# Substitutions in a nanobody modelled against UPF0235 protein ENL64_08890

The target was UPF0235 protein ENL64_08890 from an Anaerolineae bacterium.

Target sequence: MKTLNWVGEDAFPVWVKPRAGRDQVIGLREGALHVALKSPPVEGRANEALLRFLAEVLEVRPGQVALVSGERSRHKVVRISGLAPEELRRRLEAVLRQVGGGEERHV

Starting nanobody, numbered sequentially along the chain: QVQLQESGGGLVQAGGSLRLSCAASGRISDSYYIAWFRQTPGKEREFVAAILLGDGTTLYADSVKGRLTISRGNAKNTVSLQMNVLKPDDTAVYYCAASGISPEESKRYWGQGTQVTVSS

In silico complex, binder last:
Amino acid sequence: MKTLNWVGEDAFPVWVKPRAGRDQVIGLREGALHVALKSPPVEGRANEALLRFLAEVLEVRPGQVALVSGERSRHKVVRISGLAPEELRRRLEAVLRQVGGGEERHV
Amino acid sequence: QVQLQESGGGLVQAGGSLRLSCAASGRISDSYYIAWFRQTPGKEREFVAAILLGDGTTLYADSVKGRLTISRGNAKNTVSLQMNVLKPDDTAVYYCAASGISPEESKRYWGQGTQVTVSS
């Protein structure tokens, strides 16, 4: 099973694909969460879109999602606060399960 | 192609301090982070602290917050873990690890570990 390259208990790498047809989690890629965003690759807009999208899919408040690193890069680190590590992992697994749509998925 | 060497471990009395160092060599960039983990016999490695090399952002496990400080060292490509007010529960082998945040640099590298022993 593919896994995220966690930075500590509550932060992980995110790879952003801009100018997509919709906001969606594409899957895991080389230890990072691969996320497509409609937003152009203008750092301010893409970052705001990313954080809002992740808050929505992980079912946390917007203030619980922070950009830790990568403000000017498609390769970012995002932190999710206010959840136990096991709960955060469970929610991410659920999101990734929906992406696969098939019999088996990996995190 | 990143190599890591820990140093600074040893025996210290409870309440004392130690400073661990991690020297990184090889191909490392601003898209990397360096982290400390620790492990006691029979248990999995536990995250302690991390620093992102690109912007210096630090992250800490709740169990060590306020007592341990990760920072850039004075020497090129070194990272330090300052450990204060040590408790017997801090006894472990401490490992540094490095990894990039991009797909091209996602492999995780580990040092050999350095033993920290805190006596009561």
């Amino acid at each position: 099973m593919k896994t995220l390259n966690w930075v500590g208990e509550d932060a992980f790498p995110v790879w952003v694909k801009p100018r997509a047809g919709r906001d969606q989690v594409i899957g895991l890629r080389e230890g990072a969460l691969h996320v497509a965003l409609k937003s152009p690759p203008v750092e301010g807009r893409a970052n705001e879109a990313l954080l809002r999208f992740l808050a929505e899919v992980l079912e946390v408040r917007p203030g619980q999602v922070a950009l830790v690193s990568g403000e000017r890069s498609r390769h970012k680190v995002v932190r999710i606060s206010g959840l136990a590590p096991e709960e955060l992992r469970r929610r991410l697994e659920a999101v990734l399960r929906q992406v696969g749509g098939g019999e088996e998925r990996h995190v | 192609q990143v190599q890591l060497q820990e140093s600074g471990g040893g025996l210290v009395q409870a309440g004392g301090s130690l400073r661990l160092s991690c020297a990184a060599s090889g191909r490392i960039s601003d898209s990397y982070y360096i982290a400390w983990f620790r492990q006691t016999p029979g248990k999995e490695r536990e995250f302690v602290a991390a620093i992102l090399l690109g912007d210096g952002t630090t992250l800490y496990a709740d169990s060590v917050k306020g007592r341990l400080t990760i920072s850039r060292g004075n020497a090129k490509n070194t990272v330090s873990l300052q450990m204060n007010v040590l408790k017997p529960d801090d006894t472990a082998v401490y490992y540094c690890a490095a990894s990039g945040i991009s797909p091209e640099e996602s492999k995780r590298y580990w040092g050999q570990g350095t033993q920290v022993t805190v006596s009561s």

All structures and outcomes below were predicted by computation, and none was measured in an experiment.

## Step 1: Y33F

Computed binding went up with Y33F, in CDR1 of the nanobody. The starting design could not be placed reliably, whereas the variant settled with F33 against target N5 and V7. Removing the hydroxyl may have eased the ring's fit beside the nonpolar valine. This variant became the parent sequence.

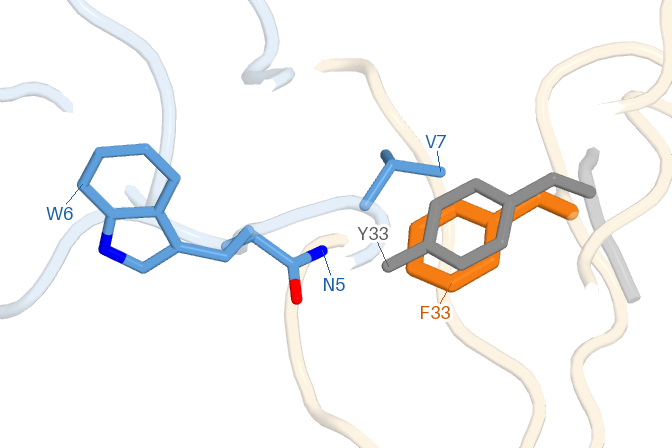
Y33F beside target N5, W6 and V7, with the old side chain gray, the new one orange and target residues blue. Throughout, dashed lines are the polar contacts of just the one model drawn; some don't hold up in repeat predictions, and the text doesn't count them.

## Step 2: F33Y and S106D

Combining F33Y with S106D in CDR3 sent computed binding sharply down, and the placement became uncertain. In the parent, S106 had hydrogen-bonded to target N5 through its backbone, and to the backbone of target E30. An aspartate might be repelled by that glutamate, but restoring the starting tyrosine could alone explain the loss.

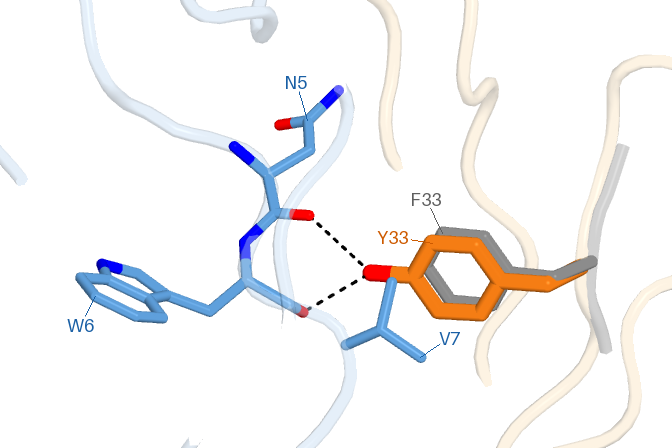
F33Y with target N5, W6 and V7.

## Step 3: I101V

The CDR3 variant I101V was predicted to bind more weakly. I101 had bridged target P13 and V77, while the shorter valine reached only V77, suggesting that this nonpolar patch needed the extra carbon. Framework F47 gained contact with target V7, but F33 and G100 lost their links to target N5.

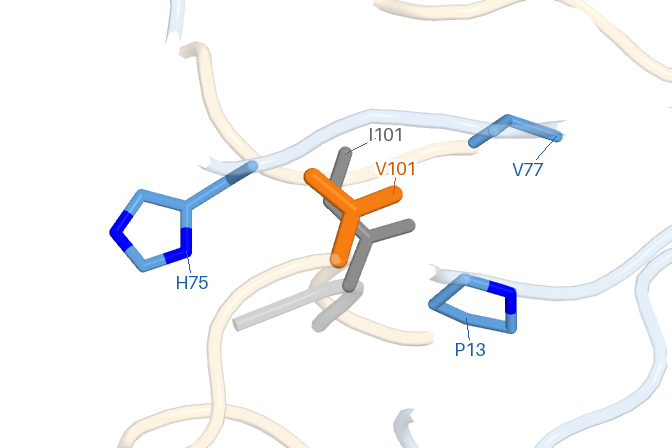
I101V with target P13, H75 and V77.

## Step 4: R108Y

R108Y, also in CDR3, brought computed binding down. The arginine had hydrogen-bonded to target N5 and the backbone of target W6. The variant had no dependable placement, perhaps because a rigid ring could not reproduce the reach and hydrogen bonding of arginine.

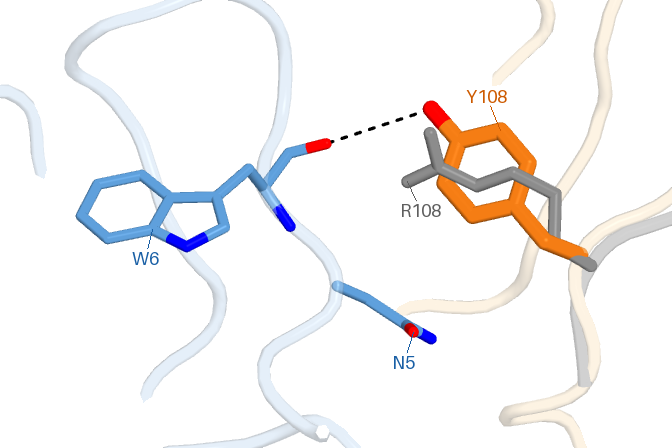
R108Y with target N5 and W6.

## Step 5: S102E

With S102E in CDR3, the nanobody was predicted to bind more weakly. Glutamate kept the serine's contact with target H75 and added a hydrogen bond to it. F33 and L59 also reached target V77 and V68, respectively. However, F33 left target N5, L52 left target V77 and I101 left target P13, a rearrangement that apparently cost more than it returned.

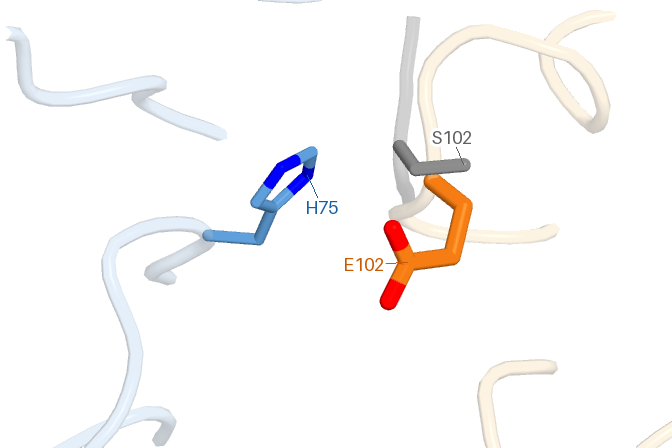
S102E with target H75.

## Step 6: F33Y and S102Y

Computed binding dropped steeply when F33Y accompanied S102Y. No trustworthy complex showed what became of the contacts of F33 with target N5 and V7, or of S102 with target H75. A bulky residue at 102 may have crowded the histidine, though the reversion at 33 confounded that reading.

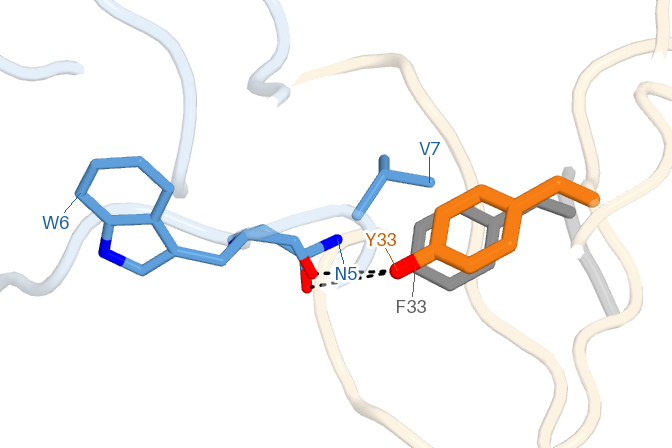
F33Y with target N5, W6 and V7.

## Step 7: F33Y and R108Q

The pair F33Y and R108Q was predicted to bind far more weakly, and its position on the target was unresolved. Glutamine, shorter than arginine and uncharged, might not maintain the hydrogen bonds to target N5 and W6. Its effect could not be separated from that of the tyrosine.

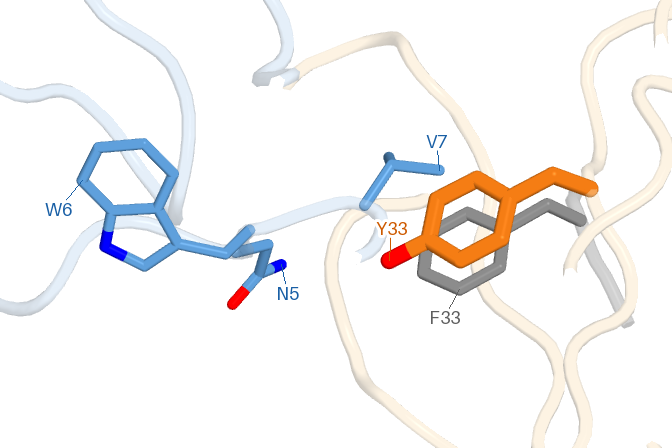
F33Y with target N5, W6 and V7.

## Step 8: L52Y and I101M

L52Y in CDR2, together with I101M, drove computed binding far down and left no reliable binding mode. L52 and I101 had both rested on target V77, with I101 also covering target P13. A larger ring and an unbranched chain may have fitted this shared patch poorly.

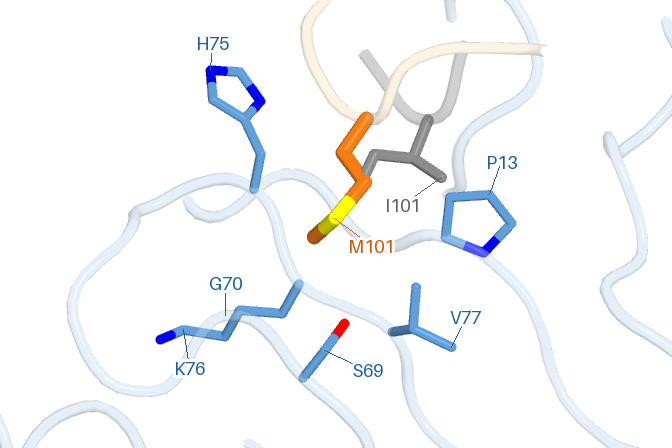
I101M with target P13, S69, G70, H75, K76 and V77.

## Step 9: P103M and R108S

Much weaker binding was predicted for the CDR3 pair P103M and R108S. P103 had nestled among target W15, R29, E30 and H75, and R108 had bonded to target N5 and W6. Methionine may have been too long and serine too short, but the variant's uncertain placement revealed neither effect directly.

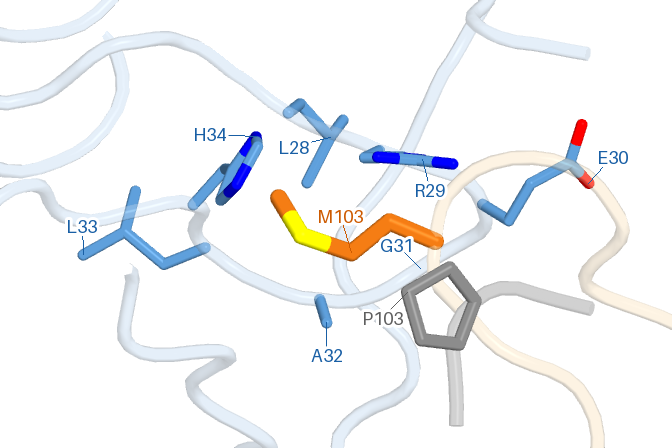
P103M, with the variant laid onto the earlier design's pose, beside target residues L28 through H34.

## Step 10: P103G

P103G raised computed binding. Glycine gave up the proline's contacts with target W15, R29 and H75 and only grazed target E30. Meanwhile, L59 met target V68, and the backbone of framework Y60 hydrogen-bonded to target R79. F33 lost target N5, I101 lost target V77, and S106 lost its bond to the target E30 backbone. A more flexible CDR3 may have allowed better seating overall. The variant became the parent sequence, carrying F33 and G103.

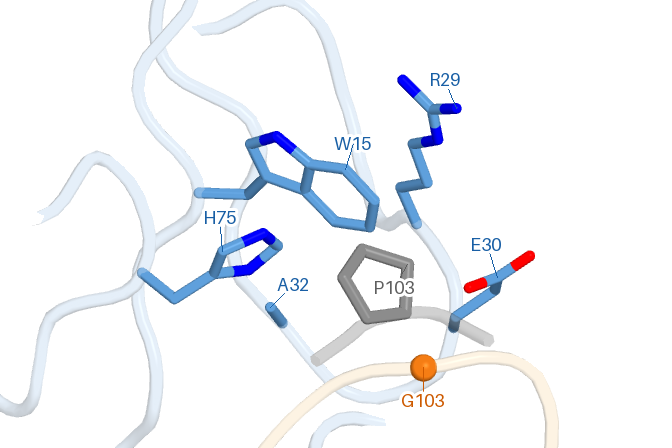
P103G with target W15, R29, E30, A32 and H75.

## Step 11: A50D and I101L

Computed binding went down heavily with A50D in CDR2 and I101L, and the complex became poorly defined. A50 had brushed target V7, and I101 had lain against target P13. Either a charge beside the valine or altered branching beside the proline could have been responsible.

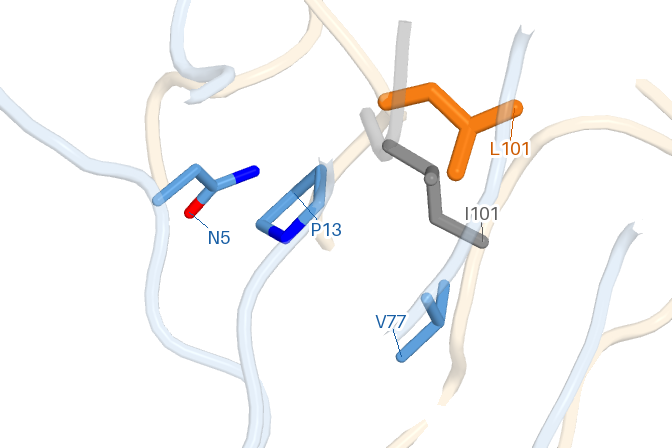
I101L, with the variant laid onto the earlier design's pose, beside target N5, P13 and V77.

## Step 12: S99N

S99N in CDR3 was predicted to bind more weakly than the parent sequence. The serine had hydrogen-bonded to target N5, which asparagine only skimmed. The longer amide probably lacked the geometry to replace the hydroxyl.

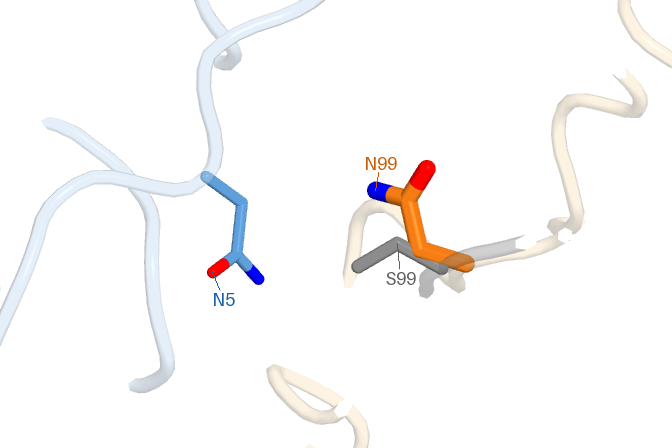
S99N with target N5.

## Step 13: T57V and G103P

Introducing T57V in CDR2 with G103P lowered computed binding. Valine stayed against target V68 but lacked the hydroxyl needed for threonine's hydrogen bond to that backbone. Proline regained target W15 and H75, I101 regained target V77, and S99 and S106 made new contacts with target N5. However, the bond from Y60 to target R79 disappeared. Either substitution could have caused the decline, although it agreed with the earlier preference for G103.

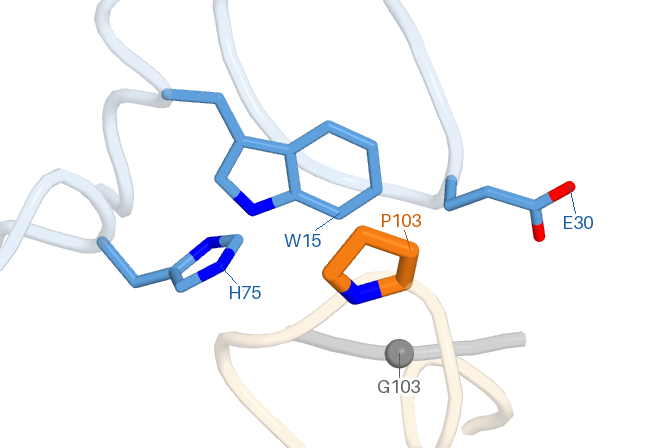
G103P with target W15, E30 and H75.

## Step 14: I101S

The I101S variant was predicted to bind much more weakly and could not be positioned with confidence. A small polar side chain presumably could not replace isoleucine's nonpolar contact with target P13.

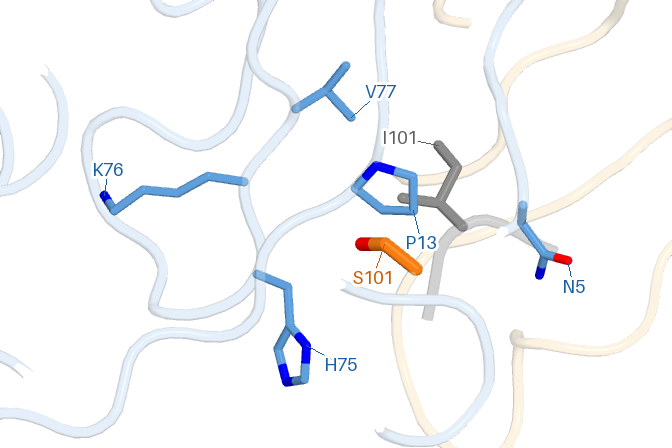
I101S with target N5, P13, H75, K76 and V77.

## Step 15: F33N

F33N took computed binding down by a wide margin. The phenyl ring had leaned on target V7, and with asparagine no convincing complex emerged. This suggested that the position needed a broad nonpolar face.

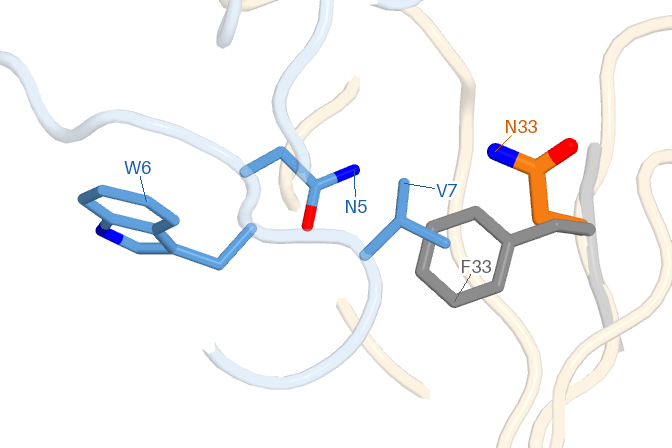
F33N, with the variant laid onto the earlier design's pose, beside target N5, W6 and V7.

## Step 16: F33Y and G100S

With F33Y and the CDR3 substitution G100S, the nanobody was predicted to bind more tightly. Y33 kept the contact with target V7, extended it to target W6 and hydrogen-bonded to the W6 backbone. S100 only brushed target N5, to which the glycine backbone had bonded. Tyrosine's earlier setbacks had all occurred alongside G100 and P103, so the reshaped CDR3 may have let its hydroxyl find a partner. Neither substitution was tested alone in this background, and both entered the parent sequence.

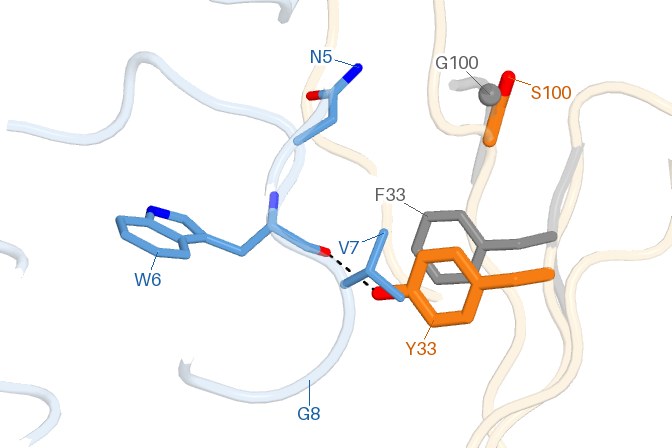
F33Y and G100S with target N5, W6, V7 and G8.

## Step 17: E105D

E105D in CDR3 sent computed binding markedly down. E105 had no consistent partner on the target, and aspartate just grazed target N5. Framework F47 lost target E9, while the nanobody's K65 approached the similarly charged target R79. The local contacts did not explain so large a loss, which may have reflected a shift of the whole nanobody.

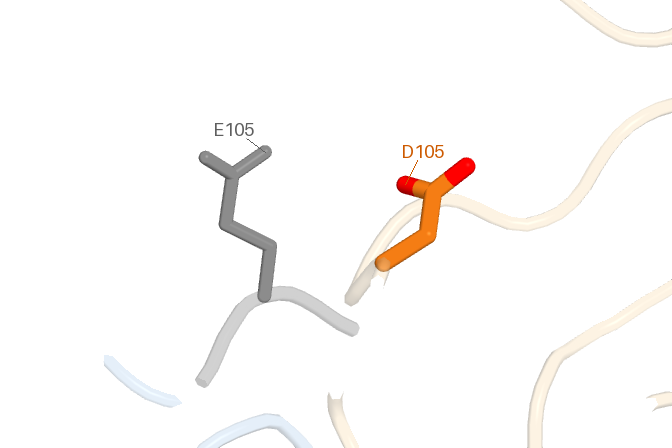
E105D, with the old binder laid onto the new pose and no target residue close enough to be drawn.

## Step 18: K107Y

Far weaker binding was predicted for K107Y in CDR3. The lysine had not engaged the target persistently, whereas tyrosine lightly met target W6, V7 and G8. S106 gained hydrogen bonds to target N5 and W6, but Y33 lost its bond to target W6, D55 its bond to target S69, and F47 its contact with target E9. The added ring may have displaced the nanobody from these anchors.

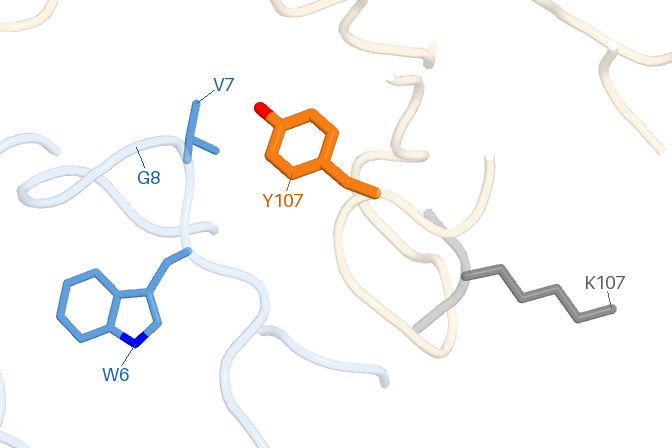
K107Y, with the old binder laid onto the new pose, beside target W6, V7 and G8.

## The resulting design

The best design came from step 16. Since position 33 had returned to tyrosine, it differed from the start only by G100S and P103G. It was predicted to bind far more tightly than the start, with moderate confidence in its interface.

Final sequence: QVQLQESGGGLVQAGGSLRLSCAASGRISDSYYIAWFRQTPGKEREFVAAILLGDGTTLYADSVKGRLTISRGNAKNTVSLQMNVLKPDDTAVYYCAASSISGEESKRYWGQGTQVTVSS

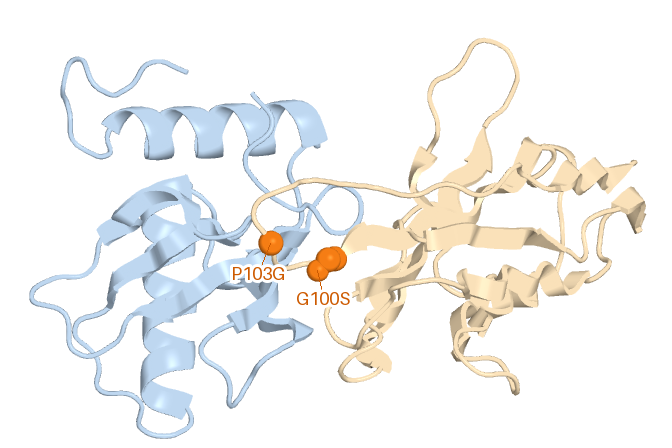
The final complex, with the target pale blue, the binder pale orange and side chains differing from the start as orange spheres.

## What the predictions favored

Along the target loop from N5 to E9, the predictions favored an aromatic residue at nanobody position 33, with tyrosine succeeding alongside S100 and G103. Framework F47 covered target G8 and E9. On the target's strands, aliphatic side chains carried the packing: I101 on P13 and H75, L52 on V77, and L59 on V68 and the loop residue V7. No replacement of I101 improved computed binding.

Polar anchors joined the nanobody's D55 to target S69, its T57 to the target V68 backbone, and its Y60 backbone to target R79. Glycine was preferred at 103, where the final model showed backbone hydrogen bonds to target N5, E30 and G31, with the nanobody's E104 resting against target E30.

The predictions argued against a small polar residue at 33, a smaller one at 101, and longer side chains in place of S99 or S102. They also disfavored shortening E105 or putting tyrosine at 107 or 108, although none of these positions was a steady contact in the final model. A new local hydrogen bond did not suffice when established packing was lost.